# Side-chain swaps in a nanobody against RodA

The binder covered a patch where strands and helices meet on a Neisseriaceae protein annotated as rod shape-determining protein RodA, possibly a single domain of it. This surface mixed hydrophobic side chains with charged ones and was bordered by loops. All structures, and every judgment of whether binding rose, fell or stayed level, came from computation rather than measurement.

Target sequence: MQFQEHSQTGGWEVETDGEGRLKINGRVFESAVCLAGGACRPAAERTPQDLSPASFEALPAEGARPEVVIVGTGAKQQFLHPRLNAALAAHGIGIEYMSTAAACRTLMMLQSEGREVWAWLWPSEKAV

Starting nanobody: EVQLVESGGGLVQAGGSLRLSCVASGISLIGINMAWYRQPPGNERDWVATILPRNIFYADSVKGRFTVSRDNAKNTLYLQMNSLEPEDTATYYCWDLDNNIWGQGTLVTVSS

Co-folded model of the target and the binder:
């Protein structure tokens, strides 16, 4: 399935909706998404805790490497294993964990300033 | 409940320095994502800098001249502005990206 190619000028439009789902370039997603190298794909990891150093080794080696990887862990920031920080730091890549809402805002503002940023985003829980 | 209050703005001569403060209440700044934006007179808000728990980013126009930092004991975000130029004239705002809350702004005027 192709994502909205004609709406990718200047980076991704990313937000959470009132039910905590991801809305990316106007399209709603109910499961986790990986944004890397200009592509939007379903995340292979079911939960943020399933991220491992291997999650980042499978990404394309050709093309721009990210300055930072942003992980939106859902409604609230979650603690993830420090091994992820170490694995990416060995390649000069930062990693940040935050709520998915904050991740959407941070990703968009950094991309609008020309920064190479990759993201894994988990939907938030539904608002009460 | 969460409030951000900027201060430290004023009139300064070109080449001068100024330190802005953004004091948070209702939330701790530890581990949260914050940014500085500015709005020049008659223009849209422009990004200045972003501070994340482990990474800091600056707009190219301010890199090397501005430094963002935080003081957790005072629950305060700082923007140290050096080598100020007339084009740095703007109202400066801090932004809490986690809660999507903006401060009311502090005016900086740089005269030639």
């Amino acid at each position: 399935m192709q994502f909205q190619e004609h709406s990718q000028t200047g980076g991704w439009e990313v937000e959470t909706d009132g039910e905590g789902r991801l809305k990316i370039n106007g399209r709603v997603f109910e499961s986790a998404v990986c944004l890397a190298g200009g592509a939007c794909r379903p995340a292979a990891e079911r939960t943020p805790q399933d991220l491992s150093p291997a999650s980042f080794e499978a990404l394309p080696a050709e093309g721009a490497r990210p300055e930072v990887v942003i992980v939106g862990t859902g409604a609230k920031q979650q603690f993830l294993h420090p091994r992820l920080n170490a694995a990416l730091a060995a390649h000069g890549i930062g990693i940040e964990y935050m709520s998915t809402a904050a991740a959407c805002r941070t990703l968009m503002m950094l991309q609008s300033e020309g920064r190479e940023v990759w993201a894994w985003l988990w939907p938030s829980e539904k608002a009460v | 409940e969460v409030q951000l209050v900027e201060s430290g703005g004023g009139l300064v001569q070109a080449g001068g320095s100024l330190r802005l403060s953004c004091v948070a209440s209702g939330i701790s700044l530890i581990g949260i994502n914050m940014a500085w934006y500015r709005q020049p007179p008659g223009n849209e808000r422009d990004w200045v800098a972003t501070i994340l728990p482990r990474n800091i980013f600056y707009a190219d126009s301010v890199k090397g001249r501005f430094t963002v930092s935080r003081d957790n004991a005072k629950n305060t975000l700082y923007l140290q502005m050096n080598s100020l130029e007339p084009e740095d004239t703007a109202t400066y705002y801090c932004w809490d990206l986690d809660n999507n809350i903006w401060g009311q702004g502090t005016l900086v005027t740089v005269s030639s």

Numbering runs sequentially along each chain and follows no antibody scheme. All swaps were in the binder, and each variant was built on and compared with the baseline, the best design up to that point.

## Variant 1: R54I

The predicted verdict on R54I was reduced binding. In the binder's CDR2, R54 had formed a salt bridge with target E96, hydrogen-bonded to the backbone of target I95 and lain against target Y97. Isoleucine touched only E96, keeping the backbone hydrogen bond there. Its short, nonpolar side chain probably offered too little to replace arginine's reach.

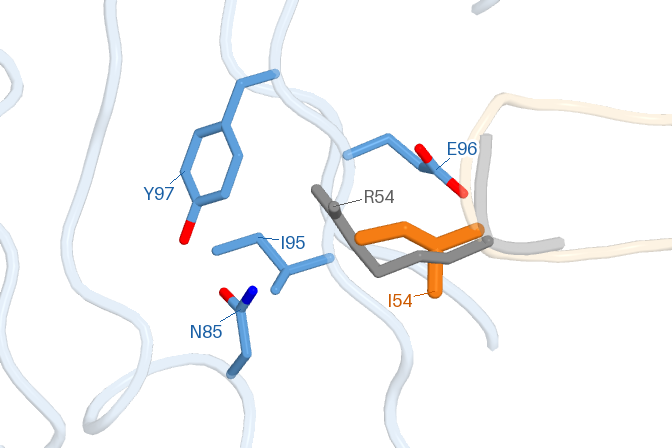
R54I near target I95, E96 and Y97, with the old side chain gray, the new one orange and target residues blue. Dashes in these pictures mark polar contacts in a single prediction; some don't hold up in repeat predictions, and the text doesn't count them.

## Variant 2: P53H

Introduced into CDR2, P53H gave an improved predicted affinity and became the baseline. Proline had only grazed target E96, whereas histidine made a backbone hydrogen bond to it and also hydrogen-bonded to target Q77. Proline has no backbone NH to donate, so freeing that group plausibly helped. The gain came despite binder N33 leaving target M98 and binder R54 leaving target Y97.

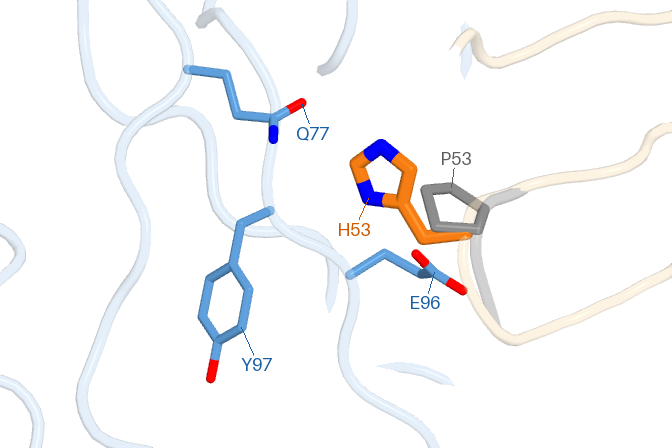
P53H with target Q77, E96 and Y97.

## Variant 3: F57I

Our model estimated that F57I diminished binding. This CDR2 phenylalanine had rested against target V68, L110 and R115, but isoleucine reached only L110. Binder H53 also lost its hydrogen bond to target Q77. A broad ring seemed to span the gap between strand and helix better than a smaller, branched side chain.

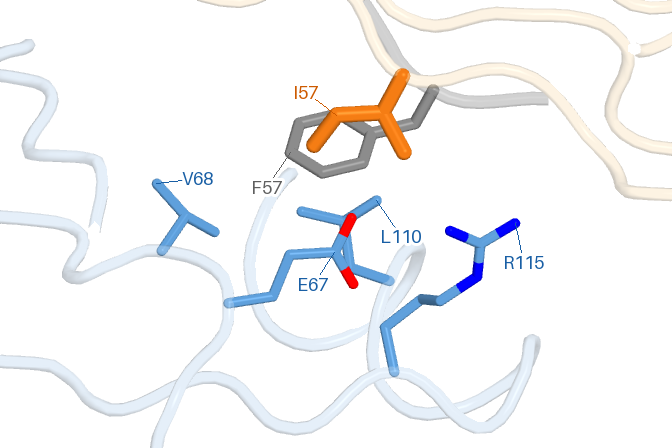
F57I among target V68, L110 and R115.

## Variant 4: N55M

With N55M introduced, the predicted affinity held steady, and the baseline stayed. Binder N55, in CDR2, had hydrogen-bonded to target E96 through both backbone and side chain. Methionine kept the backbone bond and lay along target V68, G94 and E96, so added packing may have offset the lost polar contact.

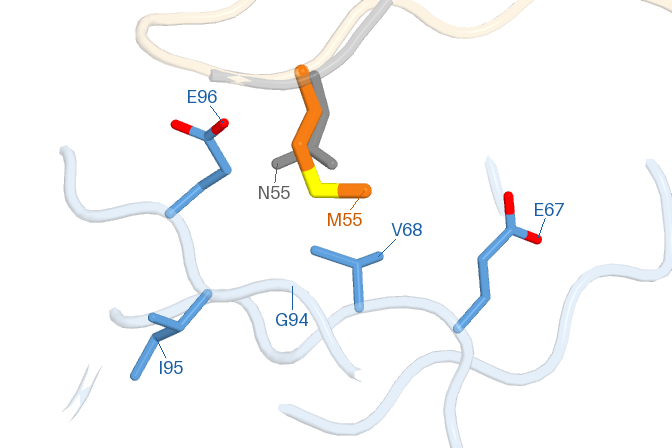
N55M beside target V68, G94 and E96.

## Variant 5: A35P

The computed verdict on A35P was sharply reduced binding. At the end of CDR1, proline pressed against target M109, which alanine had only brushed. Binder N55 gained a hydrogen bond to the backbone of target I95, while binder D98 lost its backbone bond to target R105. These shifts hardly explained so large a drop; proline may have strained the nanobody's own strand.

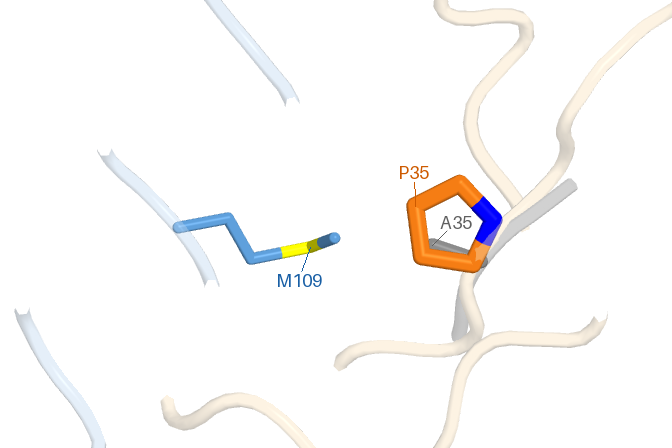
A35P next to target M109.

## Variant 6: D98V

Placed in CDR3, D98V compromised the predicted affinity. Valine kept the backbone hydrogen bond to target R105, but the surroundings shifted. Binder N33 gained target M98 and T106, and binder L97 also reached T106. Meanwhile, binder H53, W95 and L97 lost contacts with target Q77, R105 and M109, respectively. Removing a negative charge near the target's arginine may have contributed, though no salt bridge had been modelled there.

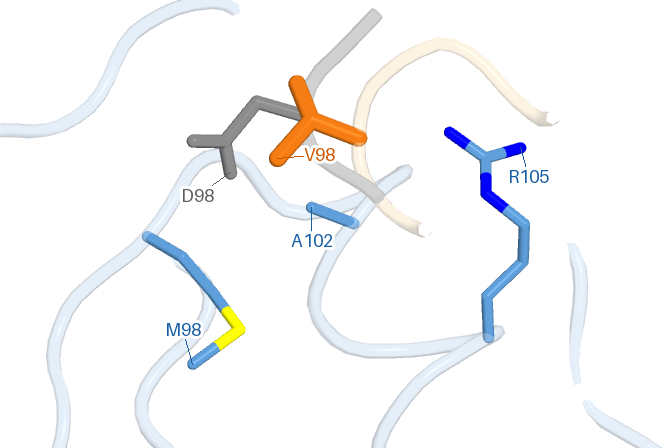
D98V with target M98, A102 and R105.

## Variant 7: H53V/R54Y/N55R/N99S

Our model estimated that H53V/R54Y/N55R/N99S left binding essentially unchanged, so it was not kept. All three CDR2 positions retained their backbone bonds to target E96. Valine traded the hydrogen bond to target Q77 for packing on F79, tyrosine traded target N85 for Y97, and arginine lay against target G94 without asparagine's side-chain bond to E96. Binder position 99 remained peripheral. Elsewhere, binder G31 gained a backbone bond to target Q77, while binder Y37 and L97 left target M109. Gains and losses may have cancelled.

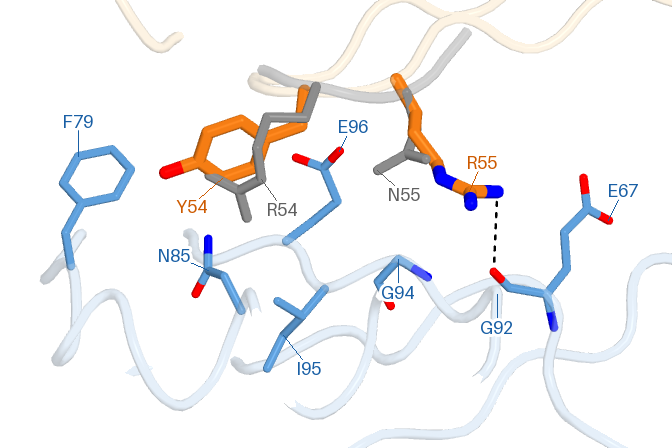
N55R and R54Y near target F79, N85, G94 and E96.

## Variant 8: L97F

With L97F introduced into CDR3, the predicted affinity fell steeply. Like leucine, phenylalanine touched target M109 and made a backbone bond to target R105. However, binder W95 and D98 lost their hold on R105, and binder H53 lost its bond to target Q77. The ring was probably too bulky to sit against the helix without displacing its neighbors.

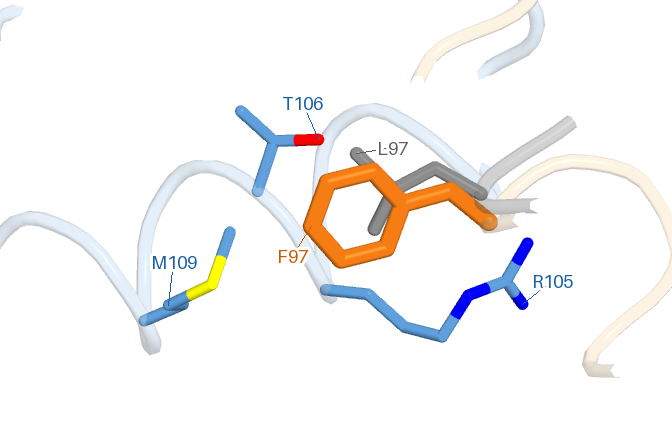
L97F against target R105, T106 and M109.

## Variant 9: N33Y/W95R/L97D/N100S

The predicted verdict on N33Y/W95R/L97D/N100S was greatly reduced binding. No reliable complex emerged, so the new contacts were unknown. Previously, binder N33 had skimmed target Q77 and M98, W95 and N100 had lain against target R105, and L97 against target M109. Charging two hydrophobic CDR3 positions was a plausible cause, but no swap was tested alone.

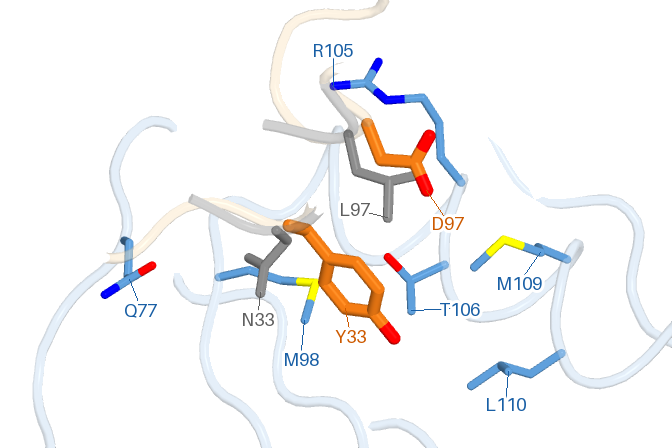
L97D and N33Y, laid onto the earlier design's pose, near target Q77, M98, R105 and M109.

## Variant 10: H53Y

Introduced into the binder, H53Y conserved the predicted affinity and was not carried forward. Tyrosine lost the hydrogen bond to target Q77 but kept the backbone bond to target E96. This suggested that histidine's advantage over proline lay mainly in the backbone.

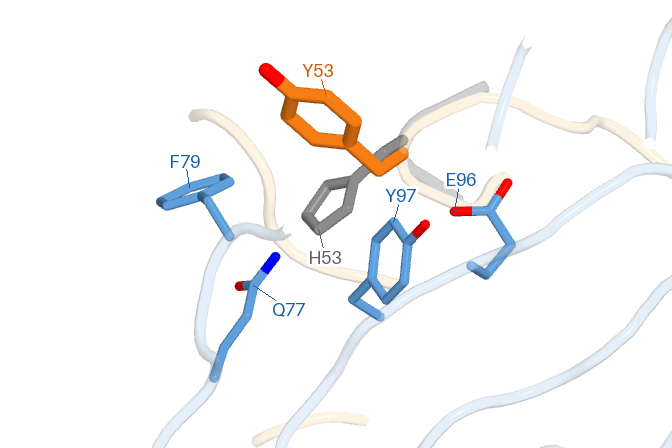
H53Y with target Q77, F79, E96 and Y97.

## Variant 11: Y58L/A59L/D98N/N100S

Our model estimated that Y58L/A59L/D98N/N100S weakened binding. Binder positions 58 and 98 kept their backbone bonds to target R115 and R105, and S100 still touched R105. Position 59 shifted its glancing contact from target E113 to R115, and binder H53 lost its bond to target Q77. These changes explained little, although, as with D98V, a negative charge near R105 had been removed.

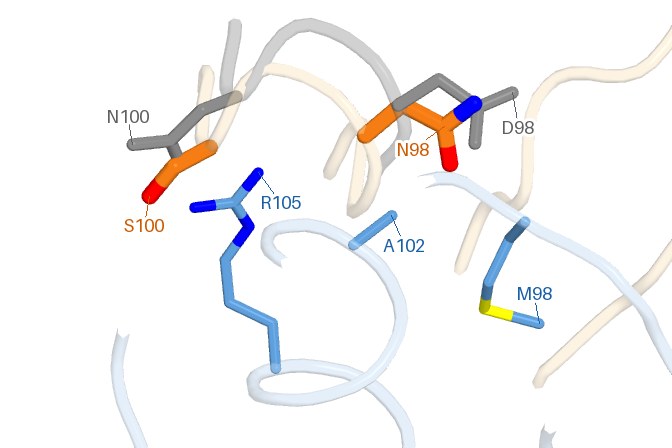
D98N and N100S near target M98, A102 and R105.

## Variant 12: N55Y

With N55Y introduced, the predicted affinity fell. Tyrosine kept the backbone bond to target E96 and lay against target G94 and E96, but lost the side-chain hydrogen bond. Methionine had lost that bond without penalty while also reaching target V68, so the rigid ring perhaps fitted this stretch of strand less well.

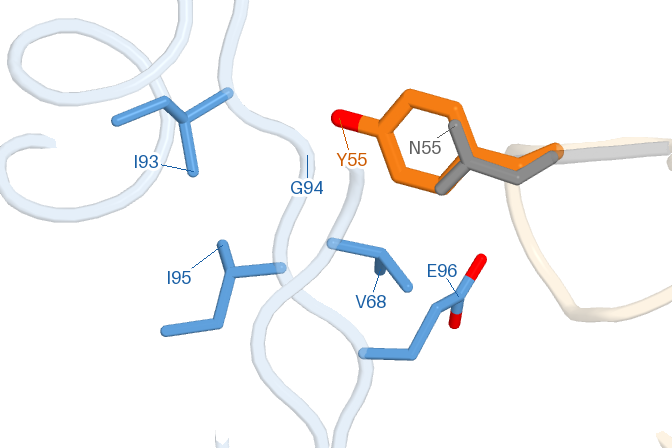
N55Y beside target V68, G94 and E96.

## Variant 13: R54Y

The computed verdict on R54Y was improved binding, making it the new baseline. In the H53 background, arginine had touched target N85 and E96 without its original salt bridge. Tyrosine kept the backbone bond to E96 and nestled against target F79, E96 and Y97, while binder H53 gained packing on target Q77 and F79. The ring probably suited this aromatic patch, which isoleucine had not reached. The same swap had shown no net benefit among the other changes of variant 7.

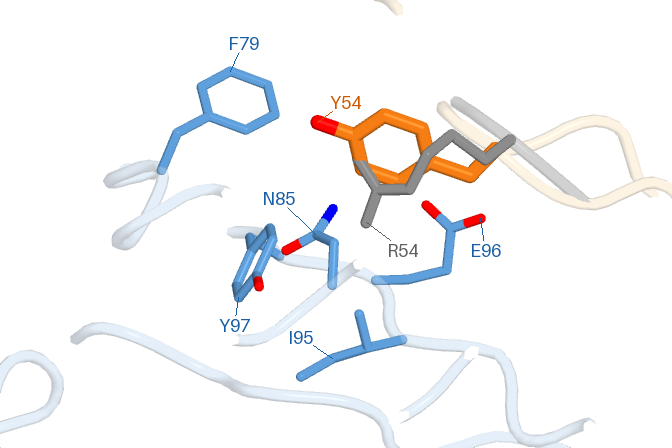
R54Y among target F79, N85, E96 and Y97.

## Variant 14: G31N/H53V/L97I/N99S

Introduced together, G31N/H53V/L97I/N99S improved the predicted affinity and became the baseline. In CDR1, where glycine had made no lasting contact, N31 formed a backbone bond to target Q77 and touched F79. Binder V53 gave up histidine's bonds to target Q77 and the Y97 backbone, but retained F79 packing and the E96 backbone bond. Binder I97 added target A102 to its M109 and R105 contacts. Binder S99 stayed clear of the target, and framework W47 left target L110. Broader packing may have helped, but no single swap could be credited.

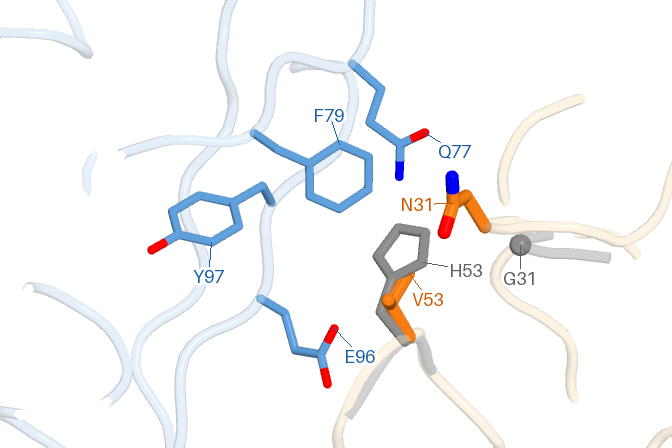
H53V and G31N with target Q77, F79, E96 and Y97.

## Variant 15: L52Y/V53R/N55Y/W95Q

Our model estimated that L52Y/V53R/N55Y/W95Q severely diminished binding, and it found no dependable placement for the binder. In the baseline, binder L52 had sat against target E96 and T106, V53 against F79, N55 against E96 and W95 against R105. Three larger side chains may have crowded CDR2 while CDR3 lost a broad ring. Only N55Y had been tried alone, also with a predicted loss.

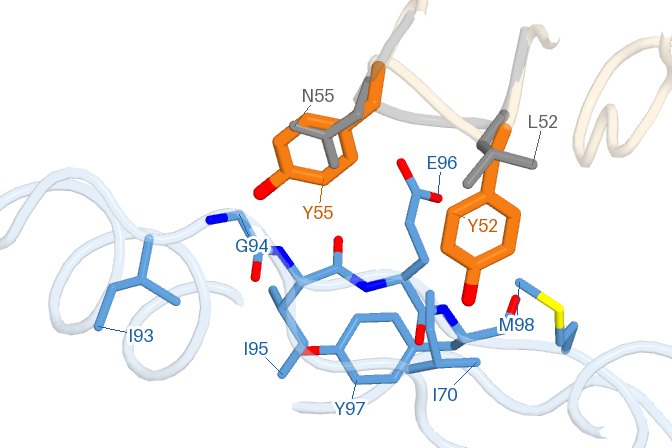
N55Y and L52Y, laid onto the earlier design's pose, near target I70, G94, E96 and M98.

## Variant 16: V53P/Y54R/N55T/I97L

With V53P/Y54R/N55T/I97L introduced, the predicted affinity dropped sharply. Proline lost the backbone bond to target E96 and the contact with F79, and arginine exchanged target F79 and Y97 for N85. Threonine preserved asparagine's hydrogen bonds to E96. Leucine moved from target A102 and M109 to R105 and T106, while binder Y37 left M109 and binder D98 reached A102. The reversions at binder 53 and 54 were likely contributors, given the earlier single swaps.

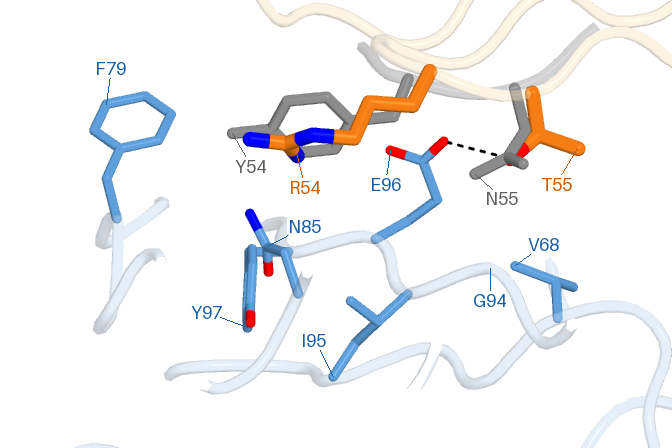
Y54R and N55T near target F79, N85, E96 and Y97.

## Variant 17: L52A/N55M/F57Y/I97L

The predicted verdict on L52A/N55M/F57Y/I97L was much weaker binding. Alanine no longer reached target T106, and methionine kept only the backbone bond to target E96. Tyrosine gained a hydrogen bond to E96 but left target R115, while leucine retained isoleucine's partners. Despite new contacts elsewhere, binder T50, Y54 and D98 lost their links to target M109, F79 and R105, respectively. Shrinking L52 may have hollowed the interface, though that swap was not isolated.

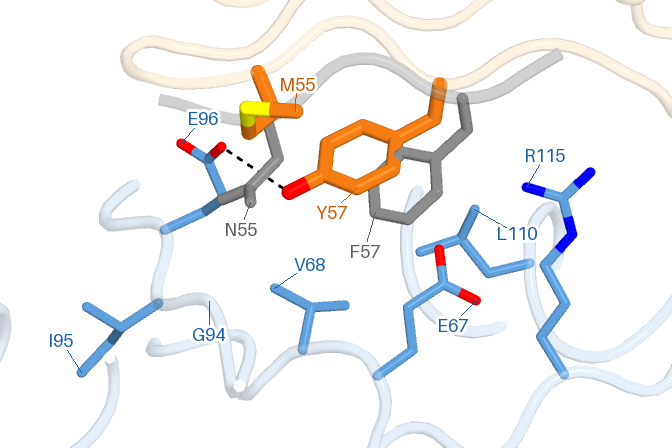
F57Y and N55M among target V68, E96, L110 and R115.

## Variant 18: N55T

Introduced alone, N55T conserved the predicted affinity, leaving the baseline in place. Threonine kept both the backbone and side-chain hydrogen bonds to target E96, its hydroxyl apparently standing in for asparagine's amide. This made it an unlikely cause of the drop in variant 16.

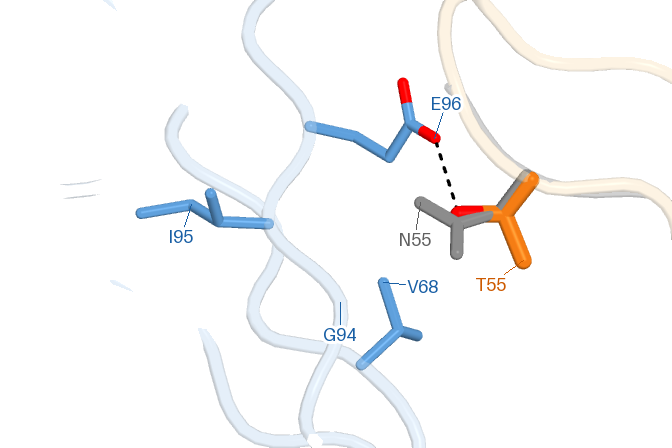
N55T beside target V68, G94, I95 and E96.

## The final design

Variant 14 was the best overall, carrying G31N/P53V/R54Y/L97I/N99S relative to the start. Its predicted binding was far better than the starting nanobody's, and its interface was modelled with confidence.

Final sequence: EVQLVESGGGLVQAGGSLRLSCVASGISLININMAWYRQPPGNERDWVATILVYNIFYADSVKGRFTVSRDNAKNTLYLQMNSLEPEDTATYYCWDIDSNIWGQGTLVTVSS

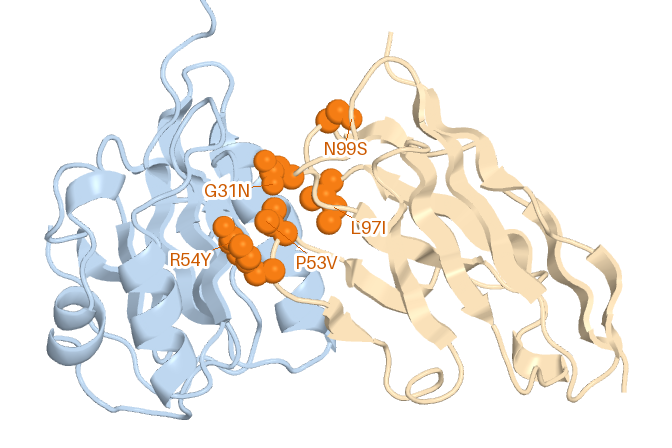
The whole final complex, with the target pale blue, the binder pale orange and side chains that differ from the start as orange spheres.

## What this target wants from a binder

Along the target's strand, the predictions favored backbone hydrogen bonds from binder positions 53 to 55 to target E96. Position 53 accepted histidine, tyrosine or, alongside other swaps, valine. Position 54 did best with tyrosine against target F79 and Y97, and position 55 tolerated asparagine, threonine or methionine. Binder N31 extended this edge to target Q77 and F79.

Toward the helix, they favored phenylalanine at binder 57, spanning target V68, L110 and R115, and a medium-sized aliphatic side chain at 97 against target M109. Binder Y37, W47 and T50 also covered M109, L52 bridged target E96 and T106, and the Y58 backbone held R115. Binder W95, D98 and N100 surrounded target R105, with aspartate preferred to valine at 98.

The predictions argued against proline at binder 35 or 53, isoleucine at 54 or 57, tyrosine at 55 and phenylalanine at 97. Replacing binder L52 or W95 also looked risky, although that evidence came only from combined swaps.